A binder for this site on the NADPH-dependent FMN reductase from Cyanophyceae faces a mixed surface, where aliphatic and aromatic side chains lie beside charged ones. Covering the oily groups is favorable, but stripping water from a charge is costly unless a partner replaces it. Every structure and outcome described here is computed rather than measured.

Target sequence: MSNIVLISGSPTPKSRSTAVLTYVGDQLQAQGHTLASVSVQDLPPEDLVYGNFQSPALQQIQAKVAAAQGVVIATPVYKATYTGILKALLDLLDQNAFVDKTVMSIATGGTIAHLLAIDYGLKPLLTVMGSTHQLKGIFLLSSQINFGESGALTLDAEVKSGSKMALRPNACKALSRVRPDYQIEPE

Starting binder: MNQNDDDSIRRVLDIIDDPAYTDKEKQEGVDALFMVARRMDDPADAADFLRRAMEARPQLAAMIRRRLQ

Folding the sequences together gives this model.
């Protein structure tokens, strides 16, 4: 059982990447993890745009990140990479925000041509912010993520059946392995 | 070449090997490799990256060669 923070990098309220993030969170919670949620939408736009390190909303975000052993970050792909608004949020966090944390990244996009946006965009940034344990991560096509008439998330059967693009139980277990260094044997 | 390069080639192979993806989507996987190669500062590194992808699978090699024409 671990504290896991979910970070949504989407600027829009109804977002496929945020819906996938919520789905992953539900599975982690069902396995007994404690969740906290963070969104780029939690900050006033002015605080993001002008870099307000004194924002009360930022202080709440920093507390959630500091308490977590696991991080799941989800973003749509804009211009072949993560969103600019996600970068603006991450710029406000501490330089070492992801030290001693296991991080999993989720990206959603309209084309497989952006399949590698996680590996060559987001993962290098997370490494600079101190993450040394990054899971493979997941890229999903927007066509694999559907909303029913009620707005309920529907994933393609191949995604749900544990295809390589699907959420795997082992990702949930790997997120729980990160402990304070003095208490955990190296894997 | 680094661990992300090897992982990236494996991601593309996973797409190519999955019958749920269309031929167009599999070709988009090849396009993703070229987007990575295009961002490499040294052309020799880009050539090596694509050569390693070609060595990983005959089908991928054929798709890369066709893209280079």
């Amino acid at each position: 059982m671990s504290n896991i923070v979910l970070i949504s990098g989407s600027p829009t309220p109804k977002s496929r990447s945020t819906a996938v993030l919520t789905y992953v969170g539900d599975q982690l919670q069902a396995q007994g993890h404690t969740l906290a949620s963070v969104s780029v939408q939690d900050l006033p736009p002015e605080d993001l745009v002008y870099g307000n390190f004194q924002s009360p909303a930022l202080q709440q975000i920093q507390a959630k990140v500091a308490a977590a052993q696991g991080v799941v970050i989800a973003t749509p792909v804009y211009k072949a990479t993560y969103t600019g608004i996600l970068k603006a949020l991450l710029d406000l966090l501490d330089q070492n925000a992801f030290v001693d944390k296991t991080v999993m990244s989720i990206a959603t996009g309209g084309t497989i041509a952006h399949l590698l946006a996680i590996d060559y965009g987001l993962k290098p940034l997370l490494t600079v912010m101190g993450s040394t344990h990054q899971l493979k991560g997941i890229f999903l096509l927007s066509s694999q993520i559907n909303f029913g008439e009620s707005g309920a998330l529907t994933l393609d059967a191949e995604v749900k059946s544990g295809s390589k693009m699907a959420l795997r139980p082992n990702a949930c277990k790997a997120l729980s392995r990160v402990r304070p260094d003095y208490q955990i044997e190296p894997e | 070449m680094n661990q992300n390069d090897d992982d990236s080639i494996r991601r593309v192979l996973d797409i190519i090997d999955d019958p749920a993806y269309t031929d167009k989507e599999k070709q988009e996987g090849v396009d993703a490799l070229f987007m990575v190669a295009r961002r490499m500062d040294d052309p020799a590194d880009a050539a090596d990256f694509l050569r390693r992808a070609m060595e990983a699978r005959p089908q991928l090699a054929a798709m890369i060669r066709r893209r280079l024409q």

The 69-residue binder meets the target mainly through its first two helices. Residues cited with numbers up to 69 are the binder's, and all higher numbers are the target's.

## Variant 1

Asp5→Met in helix 1 removes a hydrogen-bond partner of target Tyr120, and Val36→Ala in helix 2 trims a side chain lying against Leu116 and Tyr120. The variant outperforms the starting design in silico, and both replacements are kept. Met5 only grazes Tyr120, while Ala36 and now Met40 rest against it and Arg39 bonds to its backbone. The smaller alanine may let helix 2 settle closer, although neither replacement is tested alone.

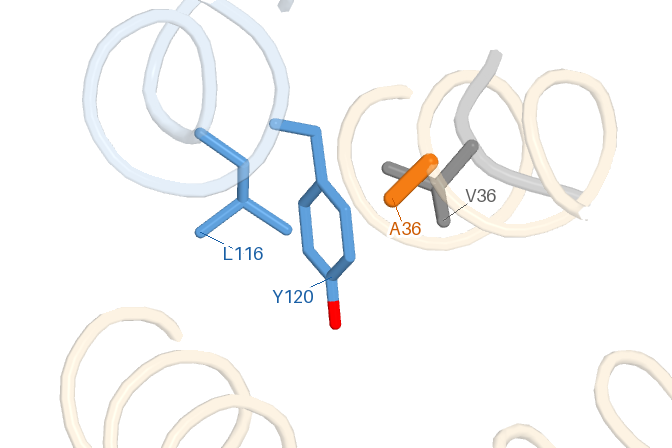
Val36→Ala beside Leu116 and Tyr120, with the old side chain gray, the new one orange and target residues blue. Throughout, dashed lines are the polar contacts of just the one model drawn; only those that persist from model to model count as bonds in the text.

## Variant 2

Arg11→Tyr in helix 1 accompanies Glu25→Asp, Leu33→Arg and Arg39→Met in helix 2. Arg11 lies across Leu115 and Leu116, forms a salt bridge with Asp119 and hydrogen-bonds to the backbone of Lys136 and Gly137. Glu25 touches Ile112, Leu33 grazes Leu116, and Arg39 bonds to the Ala80 and Tyr120 backbones.

In silico, the variant greatly underperforms the best design so far and has no reliable placement. Tyrosine cannot reproduce arginine's charged network, a plausible cause among several.

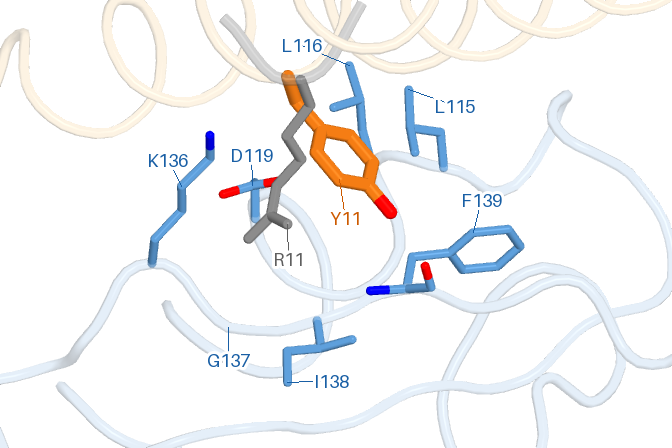
Arg11→Tyr, overlaid on the earlier pose, near target Asp119, Lys136 and Gly137.

## Variant 3

Ala20→Gly alters a loop residue with no lasting target contact. Glu28→Thr shortens a helix 2 residue that hydrogen-bonds to Thr111 and the Ile112 backbone. The pair underperforms in silico. Thr28 still touches Ile112 and Ala113 but loses those bonds, probably for lack of reach, and glycine may loosen the loop.

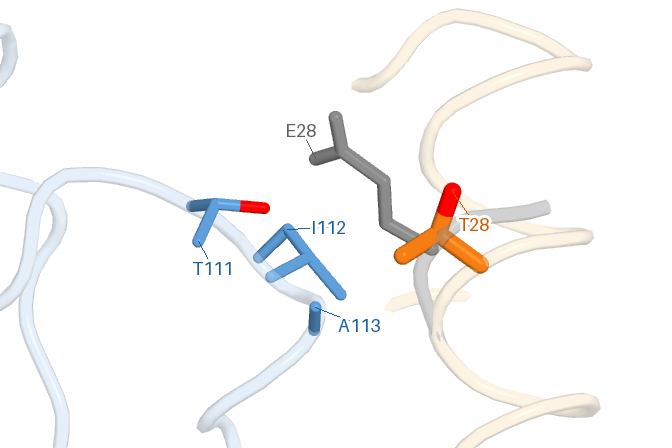
Glu28→Thr beside target Thr111, Ile112 and Ala113.

## Variant 4

Asp7→Leu, Arg11→Phe, Ala20→Thr and Met40→Leu come together. Asp7 in helix 1 skims Lys123 and Lys136, Arg11 pairs with Asp119, Ala20 has no regular partner, and loop residue Met40 meets Tyr120. This set underperforms by a wide margin in silico, leaving its position on the target uncertain. Phenylalanine's inability to supply arginine's charge or hydrogen bonds may contribute.

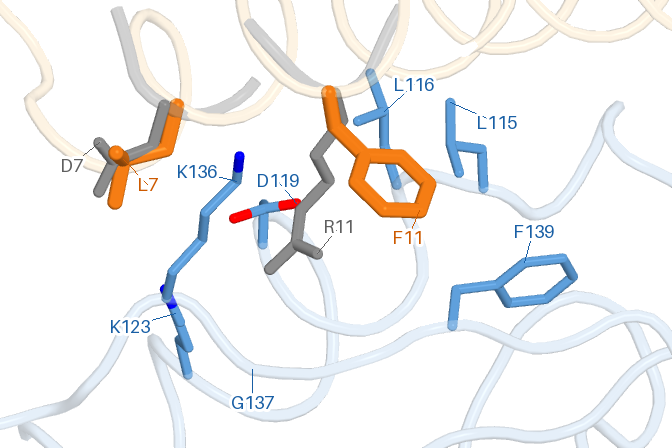
Arg11→Phe and Asp7→Leu, overlaid on the earlier pose, near target Asp119, Lys123 and Lys136.

## Variant 5

Glu25→Gln neutralizes a side chain resting on Ile112, while Ala44→Arg and Asp48→Leu alter helix 3 positions outside the interface. The variant outperforms the best design so far in silico and takes its place. Gln25 keeps the Ile112 contact, and binder Asp18 now lies near the similarly charged Glu158. These contacts do not explain the gain.

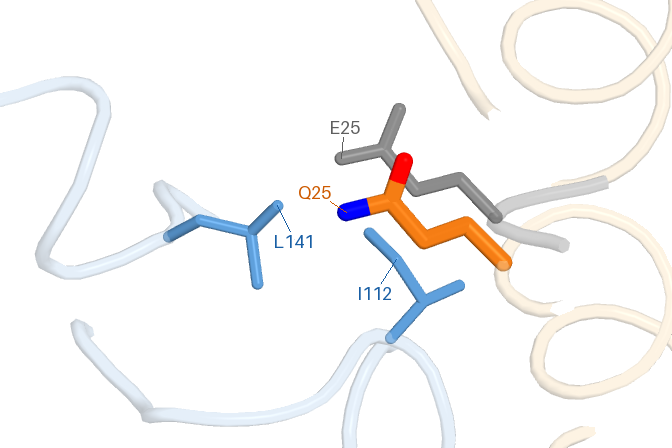
Glu25→Gln beside target Ile112 and Leu141.

## Variant 6

Arg11→Glu reverses the charge facing Asp119, Ala32→Ile enlarges a helix 2 residue seated against Ala113 and Leu116, and Met40→His changes a neighbor of Tyr120. The result strongly underperforms in silico, with no dependable binding geometry. Repulsion between Glu11 and Asp119 is a likely factor, as is crowding at position 32.

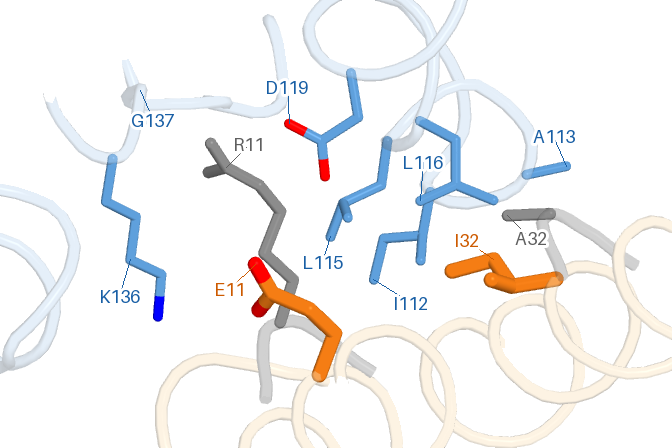
Arg11→Glu and Ala32→Ile near target Ala113, Leu116 and Asp119.

## Variant 7

Asp7→Trp and Ser8→Tyr change helix 1 residues touching Lys136 and Leu116, respectively. In helix 2, Glu28→Leu replaces the partner of Thr111, and Gly29→Met adds a side chain close to Ile112. Together they underperform severely in silico, and no clear complex emerges. Added bulk may hold the helices off the target, and leucine cannot make glutamate's hydrogen bonds.

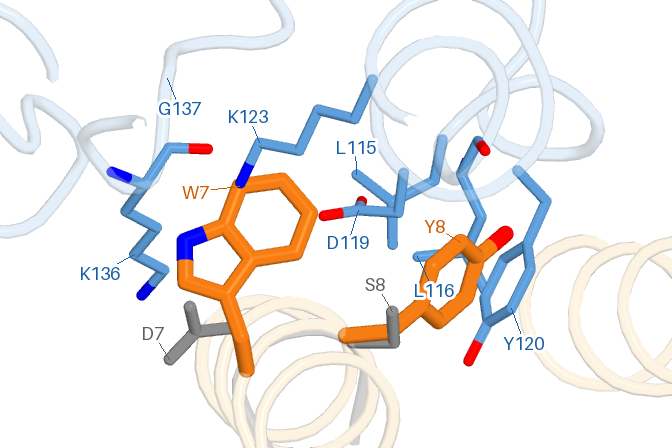
Asp7→Trp and Ser8→Tyr, overlaid on the earlier pose, near target Leu116, Tyr120 and Lys136.

## Variant 8

Arg11→Phe and Glu28→Leu replace the polar partners of Asp119 and Thr111, while Leu33→Val shortens a marginal neighbor of Leu116. In silico the variant underperforms heavily and lacks a settled placement. Removing hydrogen-bonding groups from both helices probably leaves little to fix their orientation.

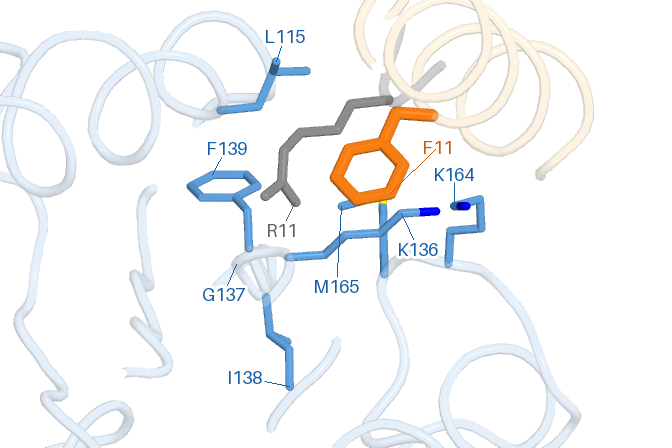
Arg11→Phe near target Leu115, Lys136 and Phe139.

## Variant 9

Arg11→Lys keeps a positive charge opposite Asp119, Asp18→Arg and Ala20→Gly alter the loop near Glu158, and Glu28→Pro replaces the residue bonded to Thr111. The combination greatly underperforms in silico, giving no trustworthy interface. Lysine lacks arginine's broad, flat array of hydrogen-bond donors, and proline may distort helix 2, so either could be responsible.

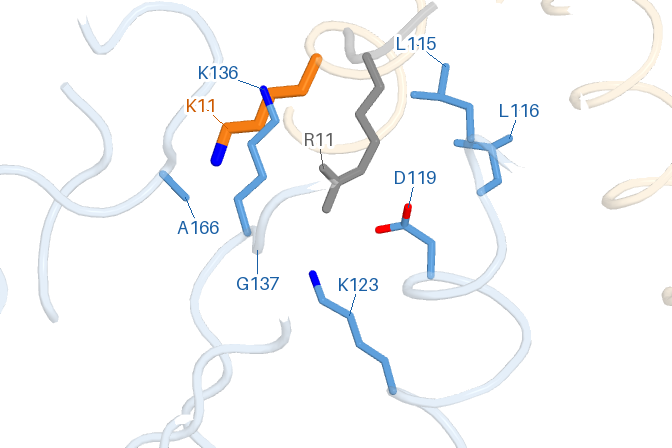
Arg11→Lys, overlaid on the earlier pose, near target Asp119, Lys136 and Gly137.

## Variant 10

Asp18→Ile removes the loop's negative charge near Glu158, and Gln25→Phe puts a ring where glutamine meets Ile112. This pair underperforms by a large margin in silico and cannot be placed reliably. The earlier contacts offer no clear reason, though the loop may need aspartate to hold its shape.

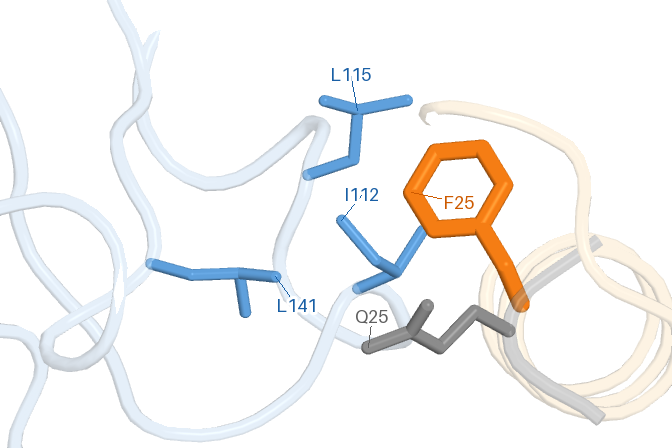
Gln25→Phe, overlaid on the earlier pose, near target Ile112, Leu115 and Leu141.

## Variant 11

Ile15→Val trims a helix 1 contact with Ile112, Asp18→Ile changes the neighbor of Glu158, and Leu33→Asn makes a residue bordering Leu116 polar. The variant strongly underperforms in silico, with its placement unresolved. Sharing Ile18 with variant 10 casts suspicion on that replacement, but Asn33 could also weaken the binder's own packing.

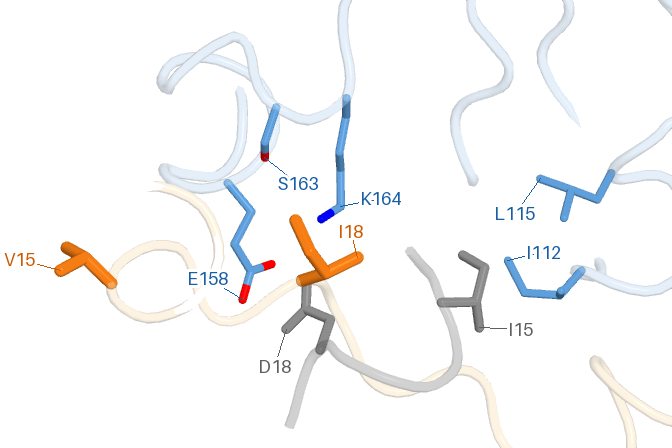
Ile15→Val and Asp18→Ile, overlaid on the earlier pose, near target Ile112, Leu115 and Glu158.

## Variant 12

Tyr21→Asn shortens a loop residue hydrogen-bonded to Gln144, and Ala32→Phe enlarges the side chain facing Ala113 and Leu116. In silico, the design underperforms severely and finds no convincing fit. The ring may be too large for alanine's space, and asparagine may fall short of Gln144.

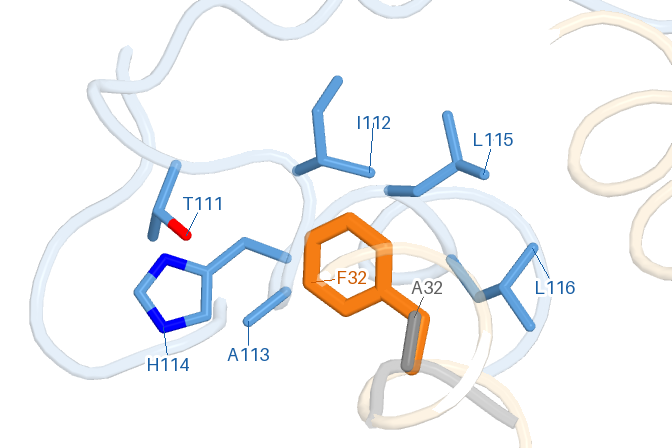
Ala32→Phe, overlaid on the earlier pose, near target Ala113, His114 and Leu116.

## Variant 13

The replacements are Asn2→Ser, Arg10→Glu, Ile15→Val and Phe49→Leu. Asn2 has no stable target contact, Arg10 in helix 1 brushes Lys136, Ile15 meets Ile112, and Phe49 in helix 3 touches Tyr120. The variant outperforms the best design so far in silico, and all four are carried forward.

Glu10 forms a salt bridge with Lys136, Val15 contacts Ile112 and Leu115, and Leu49 only skims Tyr120, which gains a hydrogen bond from Ser8. Turning a like charge into an opposite one beside Lys136 is an appealing explanation, but its effect is not isolated.

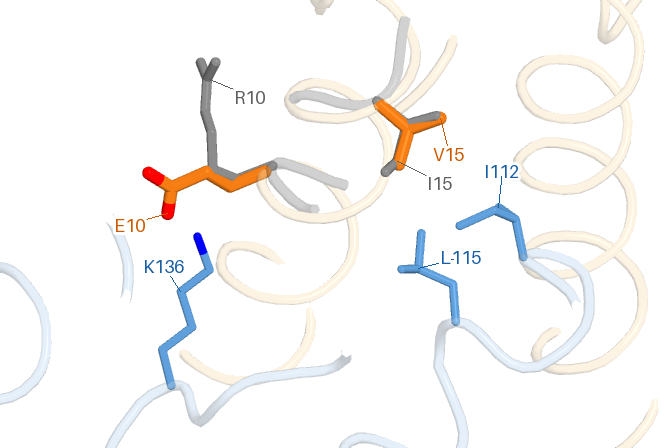
Ile15→Val and Arg10→Glu beside target Ile112, Leu115 and Lys136.

## Variant 14

Asn4→Lys replaces a helix 1 residue bonded to the Asp119 backbone, Glu10→Lys reverses the charge paired with Lys136, and Met40→Arg alters a Tyr120 contact. These changes underperform heavily in silico. Arg40 hydrogen-bonds to Tyr120, but Lys4 disengages and Lys10 hardly reaches Lys136. Extra positive charge probably suits this lysine-bearing edge of the target poorly.

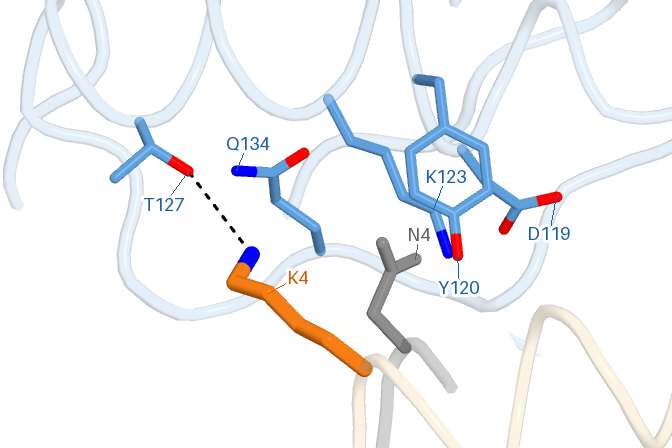
Asn4→Lys near target Asp119, Tyr120 and Lys123.

## Variant 15

Asn4→Asp puts an acid where asparagine bonds to Asp119. Ala32→Leu adds bulk against Ala113 and Leu116, and Leu33→Ala shrinks a residue grazing Leu116. The variant greatly underperforms in silico. Asp4 and Ala33 make no lasting contact, Leu32 trades Ala113 for Leu115, and Ser8 loses Tyr120. Repulsion from Asp119 and wedging by leucine could both shift the binder.

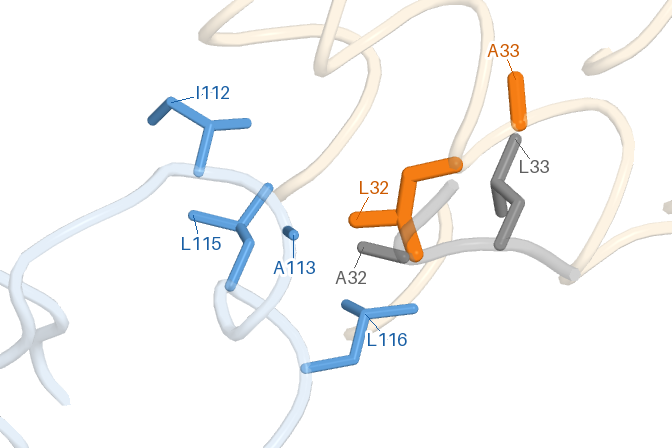
Ala32→Leu and Leu33→Ala beside target Ala113, Leu115 and Leu116.

## Variant 16

In helix 1, Met5→Ile changes a residue at the fringe of Tyr120, and Asp14→Ile replaces a salt-bridge partner of Lys136. In silico, the pair underperforms the best design so far. Ile5 remains peripheral, Ile14 finds no steady partner, and packing of Val12 against Leu116 and Val15 against Leu115 is lost. The missing salt bridge is the likelier cause.

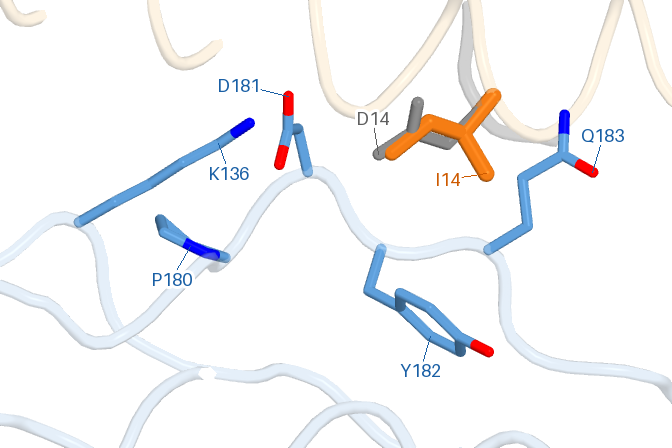
Asp14→Ile near target Lys136 and Tyr182.

## What the predictions favor

The best design overall is variant 13, which far outperforms the start in silico and has a confidently predicted interface. It carries Asn2→Ser, Asp5→Met, Arg10→Glu, Ile15→Val, Glu25→Gln, Val36→Ala, Ala44→Arg, Asp48→Leu and Phe49→Leu.

Final binder: MSQNMDDSIERVLDVIDDPAYTDKQKQEGVDALFMAARRMDDPRDAALLLRRAMEARPQLAAMIRRRLQ

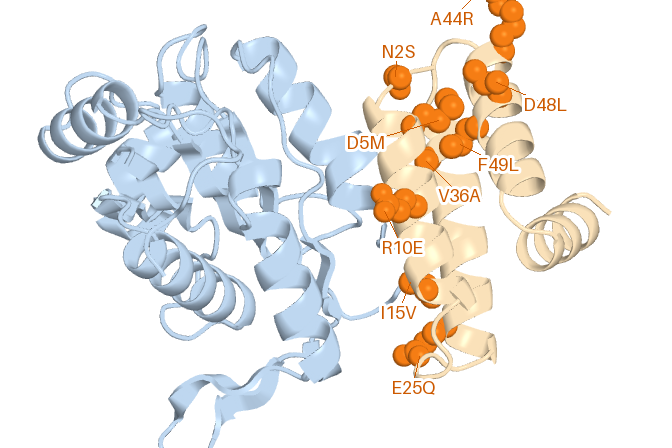
The final complex, with the target pale blue, the binder pale orange and side chains that differ from the start as orange spheres.

Because every variant combines replacements, preferences at single positions remain inferences. The predictions favor compact side chains over the target's Ile112, Ala113, Leu115, Leu116 and Tyr120, supplied by binder Ser8, Val12, Val15, Ala32 and Ala36, with Met40 also covering Tyr120.

Around this patch they favor matched polar groups: Arg11 linking Asp119 to the Lys136 and Gly137 backbone, Glu28 reaching Thr111 and the Ile112 backbone, neutral Asn4 at Asp119, and Tyr21 at Gln144. Acids at binder positions 7, 10 and 14 complement target Lys123 and Lys136.

The predictions disfavor designs that replace Arg11 or Glu28, enlarge Ala32, put a charge at position 4 or remove the acids facing Lys136. Designs replacing Asp18 or Leu33 also fare poorly, so a residue with little target contact is not necessarily free to change.